# Shaping a nanobody against a TetR-like domain

The target is a TetR-like C-terminal domain-containing protein from Streptomyces, possibly just one domain of it.

Target sequence: MFGNKAGLLSSLYEEAVRLFVARLAAIHPTDNPANDVIRLGLAYRDYAVANPYLYAVLFSDRTVRCRSESDRPREVVEAYRPLVDAVRRGQRAGQFSSASAPEVIALSVWGTAHGLVSLVLSGNEPSELAVADCYERTLRALVAGWREEGRVPAFVDVT

The binder is a 118-residue nanobody, starting as: QVQLVESGGGLVQAGGSLRLSCAASGSIGRIDLMGWYRQAPGKQRDFLAVIDSDGATYYADSVKGRFTISRDNAKNTAYLQMNSLKVEDTAVYYCAAIEEGDYDQDYWGQGTQVTVSS

The two are predicted to dock like this:
Amino acid sequence: MFGNKAGLLSSLYEEAVRLFVARLAAIHPTDNPANDVIRLGLAYRDYAVANPYLYAVLFSDRTVRCRSESDRPREVVEAYRPLVDAVRRGQRAGQFSSASAPEVIALSVWGTAHGLVSLVLSGNEPSELAVADCYERTLRALVAGWREEGRVPAFVDVT
Amino acid sequence: QVQLVESGGGLVQAGGSLRLSCAASGSIGRIDLMGWYRQAPGKQRDFLAVIDSDGATYYADSVKGRFTISRDNAKNTAYLQMNSLKVEDTAVYYCAAIEEGDYDQDYWGQGTQVTVSS
């Protein structure tokens, strides 16, 4: 039996991407873009906790070729666009500083979410709090920080 | 070359159980992924389940809760325990495997028939 170009690993990668994109796309914009960013971050955690194997597949060295192949049907970056859009809406609403591109703010949110989730799923977190309490609190602190961007502390001599 | 031989297929009444085996041989390296697909007549091949060398698993929604994949690394063998079988589960069941480090090459068995009668 032959005729599928999606082998076992690429089938798993394609499914992981499909569910990931669908999960984040289900978070519809509201009149509170800053909260929409938090909701996207929570959906990201919910996806990873509910689908730890698929989450690992998205970022595994095993799937590097799947991520770089030109015939992949979807890319993880499609899931990133709702986050960028929410940040941009938040900048227009005065909820985030406009001093940085919305992509920079969105990347900081994604990187933080990915790092915390990866620590939990790999069993390397220092405590059991990251999934429930630390995660959302960290995202909210990050969002608050980007609202205050533009205040640069005076440099002090540290020698 | 990795060769996969499925066994354990057959005829079973609806509501019954069946256990499939897939033995891999000829691997130079370790077998990383082992999985199961099925194909009913006139339909496309459906993914069912996968297990990696560390025992992590993923299941298609259509079989989650009824099917369990497991493996014995010492024997290079994967198993598919199928419970609560339905007539709709009638298909040829295929094993697939990937060697560690050679993720471009899938190996496939010839398939084993499972027939569920009402």

The target's site is mostly helical, combining Leu8, Leu9, Leu12, Leu19, Tyr53 and Leu54 with polar Ser11 and charged Glu15, Arg18 and Arg65. Loops supply Ala6, Gly7 and Arg62.

Numbering runs sequentially along each chain, following no antibody scheme. Every structure and binding verdict here is computed rather than measured.

## CDR contacts around the target's Leu8 and Tyr53

Trial 1 puts tyrosine in place of Leu33, glutamate in place of Gly35, arginine in place of Thr57 and leucine in place of Tyr103. Leu33 and Tyr103 contact target Leu9, Tyr103 also meets Arg62, and Gly35 and Thr57 graze Leu8 and Tyr53 respectively. Does the binder hold on more tightly?

Prediction: Seemingly not; its grip loosens greatly, with no reliable pose. A charge beside target Leu8 may be costly.

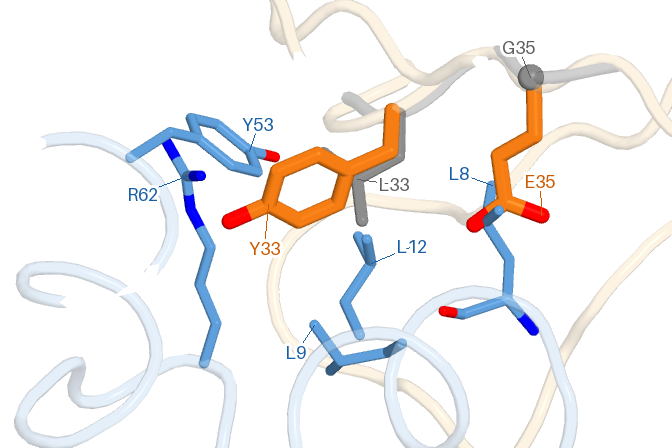
Tyrosine 33 and glutamate 35 overlaid on the earlier pose near target Leu8 and Leu9, with old side chains gray, new ones orange and target residues blue. Throughout, dashed lines are the polar contacts of just the one model drawn; the text goes by what most predictions agree on, which may be fewer bonds.

Trial 2 puts arginine in place of Asp52, which contacts target Tyr53 and salt-bridges Arg62, and proline in place of Ile98, which rests on Leu8 and Leu9. What happens to binding?

Prediction: It probably weakens, and the pose is uncertain. Arginine might repel target Arg62, or proline distort CDR3.

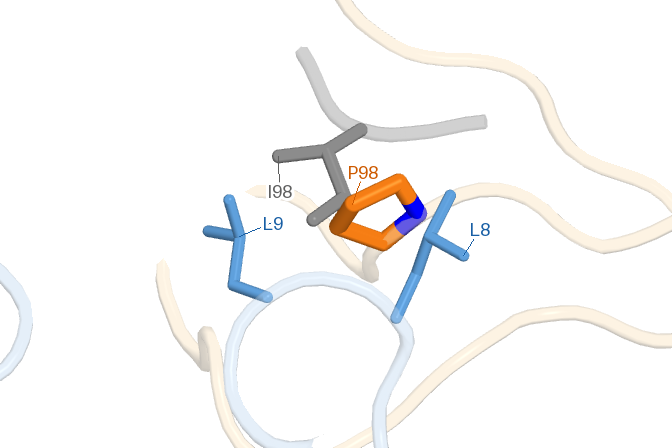
Proline 98 with target Leu8 and Leu9.

Trial 3 has valine in place of Gly35 and tyrosine in place of Ile98, both by target Leu8, plus glutamate in place of Asp104, Arg65's salt-bridge partner. Is this a stronger or weaker candidate?

Prediction: Weaker, it seems. No dependable pose emerges, though crowding at target Leu8 is plausible.

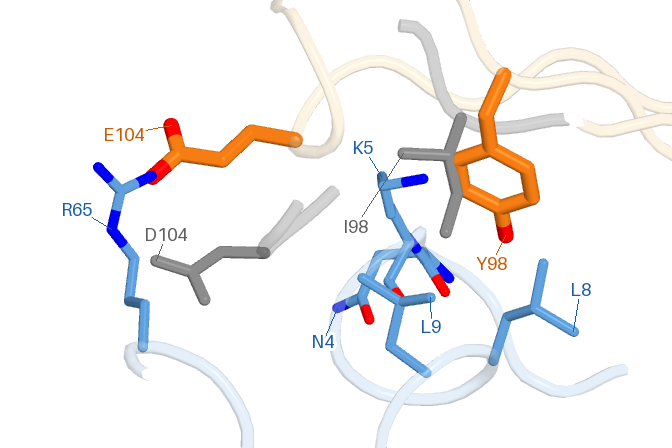
Tyrosine 98 and glutamate 104 with target Leu8, Leu9 and Arg65.

Trial 4 puts tyrosine in place of Val50, which touches target Leu8, Leu12 and Tyr53, and methionine in place of Ile98, on Leu8 and Leu9. Does affinity improve?

Prediction: No, modelled affinity drops. The placement is unclear, but position 50 may lack room for a ring.

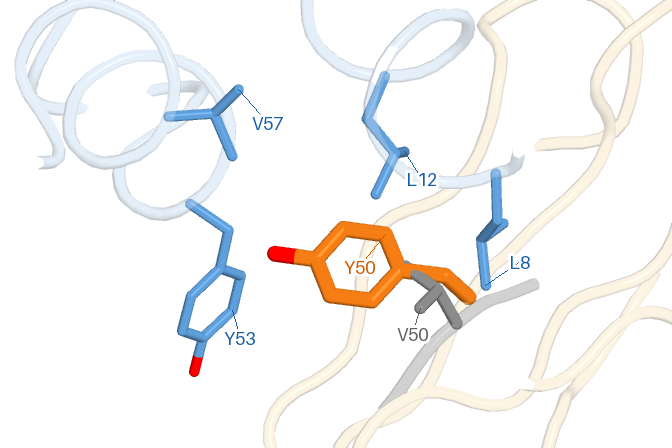
Tyrosine 50 with target Leu8, Leu12 and Tyr53.

Trial 5 has tyrosine in place of Asp52, phenylalanine in place of Ala56, tryptophan in place of Tyr103 and isoleucine in place of Asp106. Together, the first three cover target Tyr53, Arg62 and Leu9; Asp106 hydrogen-bonds to Leu8's backbone. Does the grip tighten?

Prediction: Seemingly not; it loosens sharply, without a trustworthy pose. Removing both carboxylates probably sacrifices a salt bridge and the backbone bond.

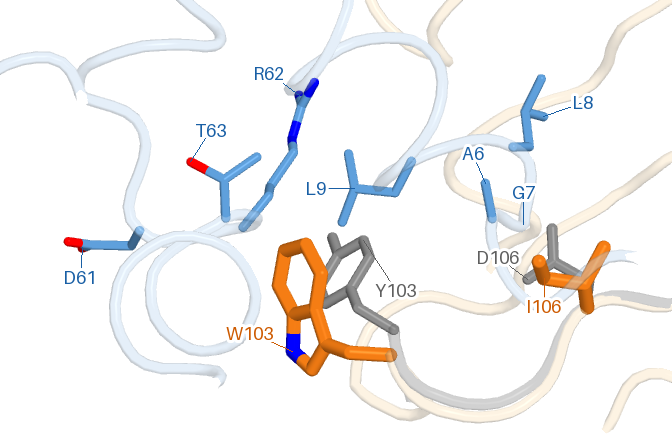
Tryptophan 103 and isoleucine 106 overlaid on the earlier pose near target Leu8 and Arg62.

Trial 6 puts glycine in place of Ala56, which leans on target Tyr53, and leucine in place of Glu100, which has no lasting contact. How does binding respond?

Prediction: It likely improves, and both edits enter the running best. Gly56 only brushes target Tyr53, binder Val50 leaves that ring, and framework Tyr37 gains a hydrogen bond to target Leu8's backbone. Subtle reseating may explain the gain, but neither edit is isolated.

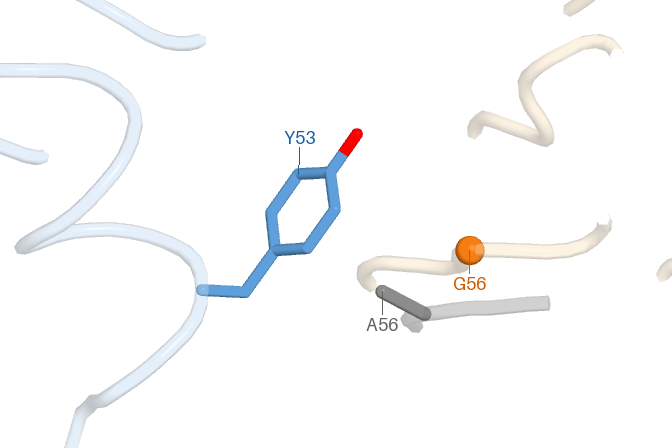
Glycine 56 with target Tyr53.

## The leucine patch and neighbouring Glu15

Trial 7 has arginine in place of Leu33, glutamine in place of Gly35, methionine in place of Val50 and tyrosine in place of Ala96. The originals line target Leu8, Leu9 and Leu12. Is the candidate stronger or weaker?

Prediction: Far weaker, it seems, with no settled pose. Added bulk and charge probably suit these leucines poorly.

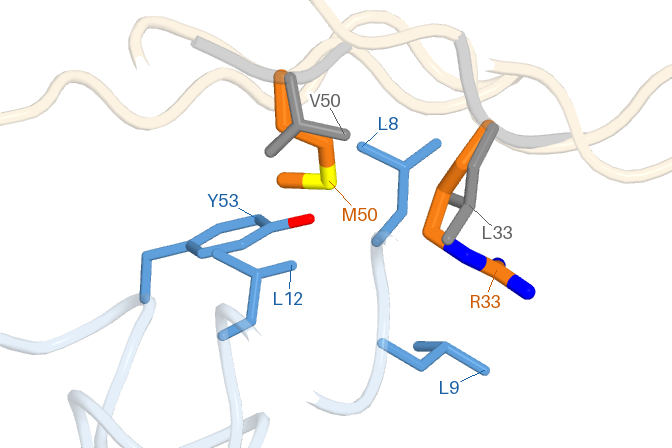
Arginine 33 and methionine 50 overlaid on the earlier pose near target Leu8, Leu9 and Leu12.

Trial 8 puts glycine in place of Leu33, arginine in place of Gly35, glutamate in place of Tyr58 and threonine in place of Ile98. Tyr58 spans target Leu12, Glu15, Tyr53 and Leu54; the others border Leu8 or Leu9. Does affinity rise?

Prediction: No, computed affinity falls steeply, leaving the pose unresolved. Hydrophobic cover is probably lost, and glutamate may repel target Glu15.

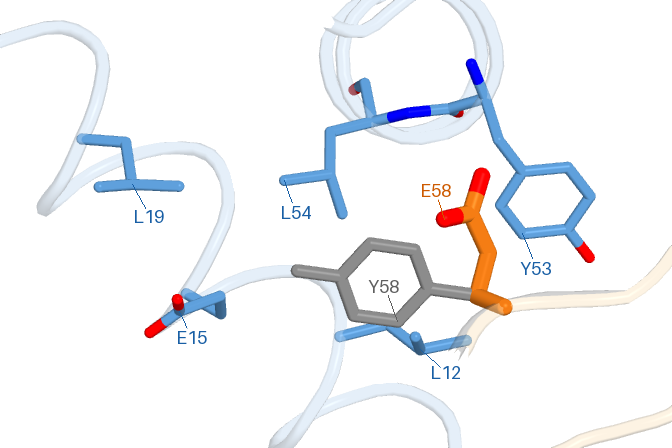
Glutamate 58 overlaid on the earlier pose near target Leu12, Glu15 and Leu54.

Trial 9 has tyrosine in place of Ala97, which grazes target Leu8, and isoleucine in place of Asp106, which contacts Gly7 and bonds to Leu8's backbone. Is the hold tighter?

Prediction: Seemingly not; it is much looser, with no credible pose. Isoleucine's side chain cannot accept that hydrogen bond, a likely cost.

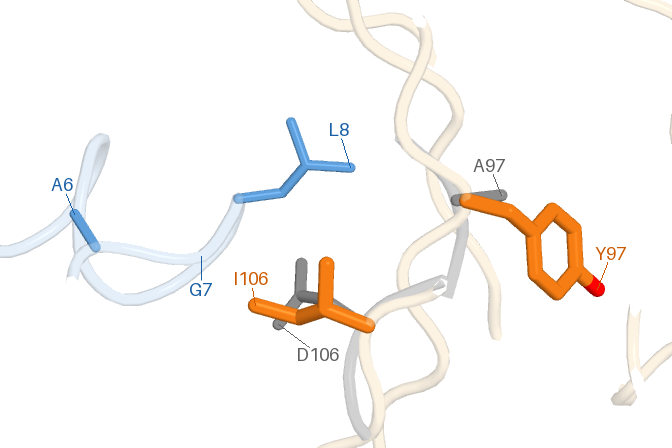
Isoleucine 106 and tyrosine 97 overlaid on the earlier pose near target Gly7 and Leu8.

Trial 10 puts arginine in place of Gly56, isoleucine in place of Thr57, glycine in place of Ile98 and aspartate in place of Tyr103. The first two skim target Tyr53; the others together cover Leu8, Leu9 and Arg62. What becomes of binding?

Prediction: It likely improves, and all four edits join the running best. Arg56 lies against target Tyr53, while binder Phe47 reaches target Glu15 and binder Tyr58 reaches Leu19. Positions 98 and 103 lose packing, so the gains elsewhere may compensate.

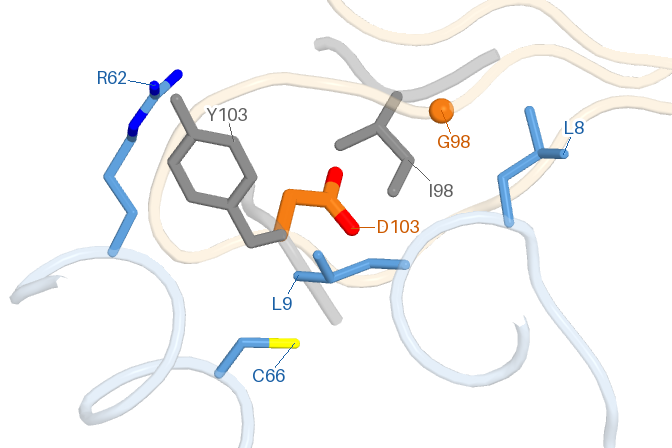
Aspartate 103 and glycine 98 with target Leu8, Leu9 and Arg62.

Trial 11 has glutamate in place of Val50, phenylalanine in place of Tyr58, leucine in place of Ala96 and tyrosine in place of Leu100. Val50 and Ala96 contact target Leu8, Tyr58 hydrogen-bonds to Glu15, and Leu100 now meets Arg62. Is this stronger or weaker?

Prediction: Much weaker, it seems. The pose is unreliable, but burying glutamate against leucines is a plausible cause.

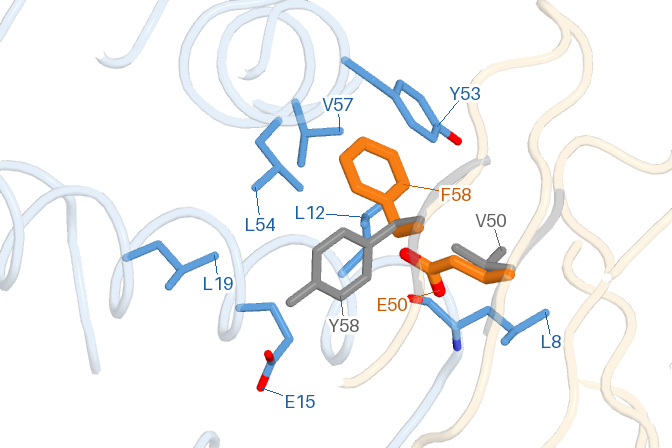
Phenylalanine 58 and glutamate 50 overlaid on the earlier pose near target Leu8, Leu12 and Glu15.

## The target's Leu8 backbone and the CDR2 flank

Trial 12 puts isoleucine in place of Arg30, valine in place of Gln105 and glutamate in place of Asp106. Only Asp106 makes steady contact, at target Gly7 and Leu8's backbone. Does affinity improve?

Prediction: Yes, predicted affinity improves, making this the running best. Glu106 keeps the backbone bond and adds packing against target Leu8. Binder Asp103 gains contact with target Leu9 and a salt bridge to Arg62, though binder Tyr58 leaves Tyr53. Glutamate's reach may help, but the other edits could contribute.

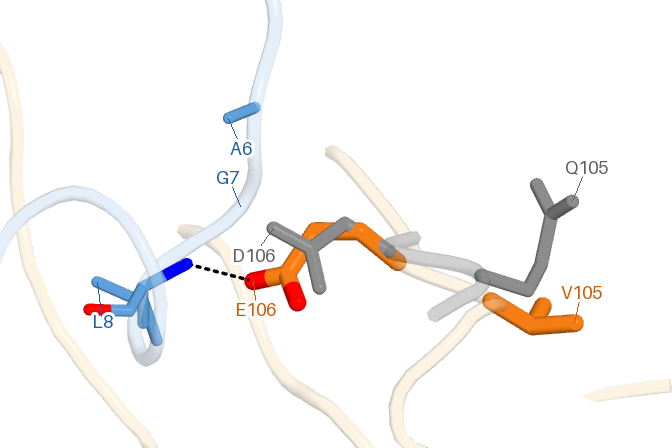
Glutamate 106 and valine 105 with target Ala6, Gly7 and Leu8.

Trial 13 has tyrosine in place of Asp52, now only brushing target Tyr53, and phenylalanine in place of Leu100, now without steady contact. Does the binder grip more firmly?

Prediction: Seemingly not; its grip slackens greatly and no clear pose remains. The sparse contacts do not explain this.

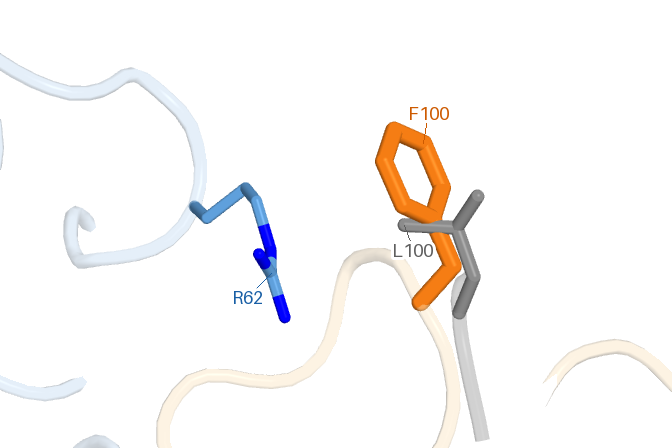
Phenylalanine 100 overlaid on the earlier pose near target Arg62.

Trial 14 puts phenylalanine in place of both Tyr58 and Ala97. Tyr58 touches target Leu12, Leu19 and Leu54 and bonds to Glu15; Ala97 grazes Leu8. What happens to binding?

Prediction: Probably little change, so the running best stays. Phe58 loses the hydrogen bond and target Leu19 but keeps its other packing, suggesting that the ring matters more than the hydroxyl. Phe97 hardly engages the target.

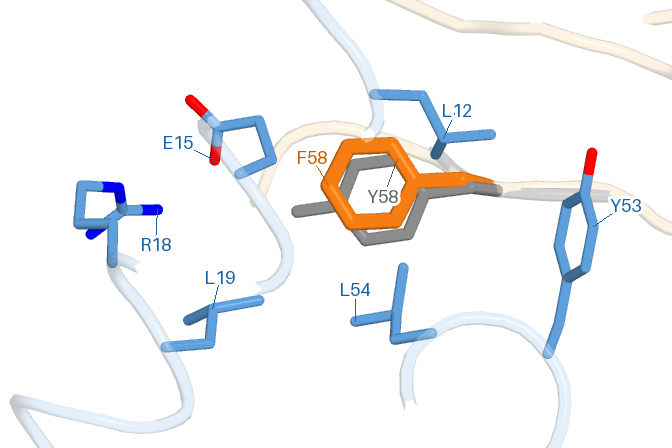
Phenylalanine 58 with target Leu12, Glu15, Leu19 and Leu54.

Trial 15 has tyrosine in place of Leu33, glutamate in place of Asp52, leucine in place of Arg56 and histidine in place of Tyr58. Leu33 and Tyr58 cover target leucines; the others adjoin Tyr53. Is this a stronger or weaker candidate?

Prediction: Far weaker, it seems, with no convincing pose. More polar groups at binder positions 33 and 58 may fit the leucines poorly.

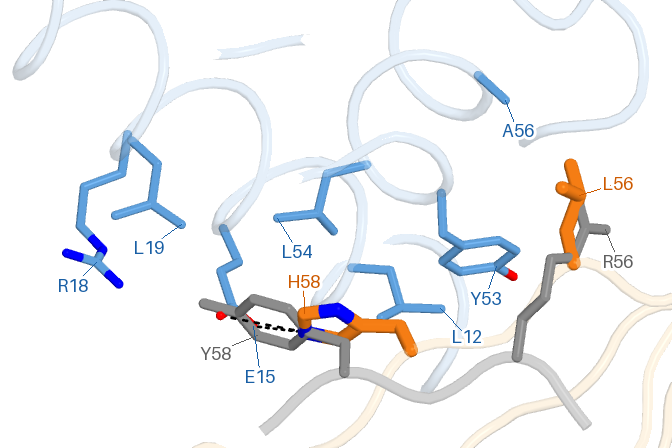
Histidine 58 and leucine 56 with target Leu12, Glu15 and Tyr53.

Trial 16 puts phenylalanine in place of Val50, methionine in place of Asp52, tryptophan in place of Ala96 and tyrosine in place of Glu106. Asp52 skims target Tyr53; the rest contact Leu8. Does affinity increase?

Prediction: No, expected affinity drops sharply. In a shifted pose, Phe50, Met52 and Tyr106 meet target Tyr53, and Trp96 covers Leu8 and Leu12. The backbone bond from position 106 disappears, as does binder Asp32's salt bridge to Arg62. The large rings probably displace the binder.

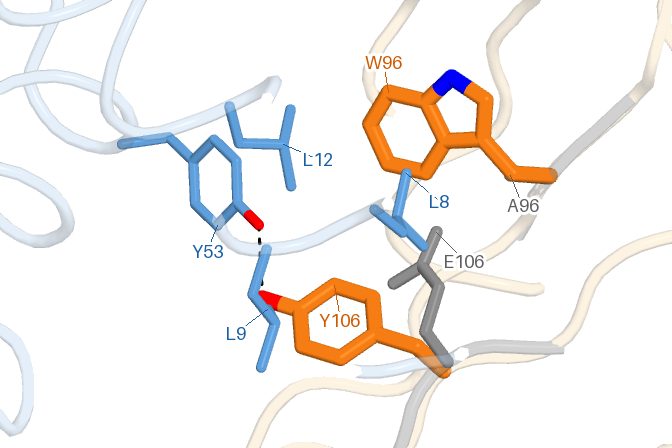
Tyrosine 106 and tryptophan 96 near target Leu8, Leu12 and Tyr53, with the old binder overlaid on the new pose.

## The whole interface

The overall best comes from trial 12 and retains edits from trials 6 and 10, with arginine superseding glycine at position 56. It is predicted to bind far better than the start, with moderate confidence in its interface.

Final sequence: QVQLVESGGGLVQAGGSLRLSCAASGSIGIIDLMGWYRQAPGKQRDFLAVIDSDGRIYYADSVKGRFTISRDNAKNTAYLQMNSLKVEDTAVYYCAAGELGDDDVEYWGQGTQVTVSS

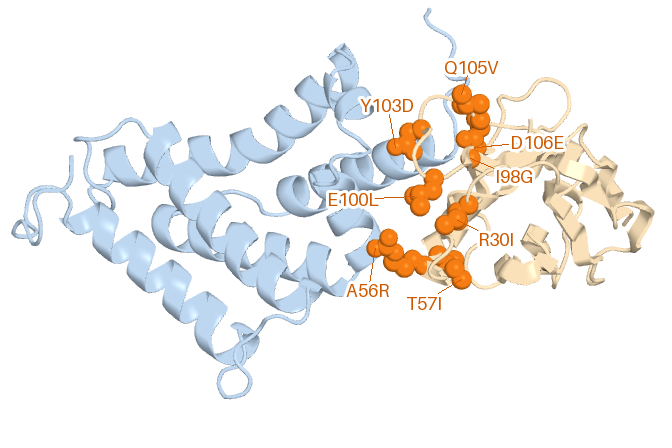
The final complex, with the target pale blue, the binder pale orange and side chains differing from the start as orange spheres.

The predictions favor modest hydrophobic side chains around target Leu8: binder Leu33, Val50 and Ala96, with Gly35 left small. Framework Tyr37 and Phe47 add aromatic cover, Arg56 rests on target Tyr53, and tyrosine or phenylalanine at position 58 covers target Leu12 and Leu54.

They also favor acidic binder residues around this patch. Asp32 and Asp103 pair with target Arg62, Asp61 with Arg18, and Asp104 with Arg65, while Glu106 bonds to target Leu8's backbone.

Although edits always come in groups, the pattern argues against adding bulk or charge at binder positions 33, 35, 50 and 96, replacing Asp52, or removing the carboxylate at 106.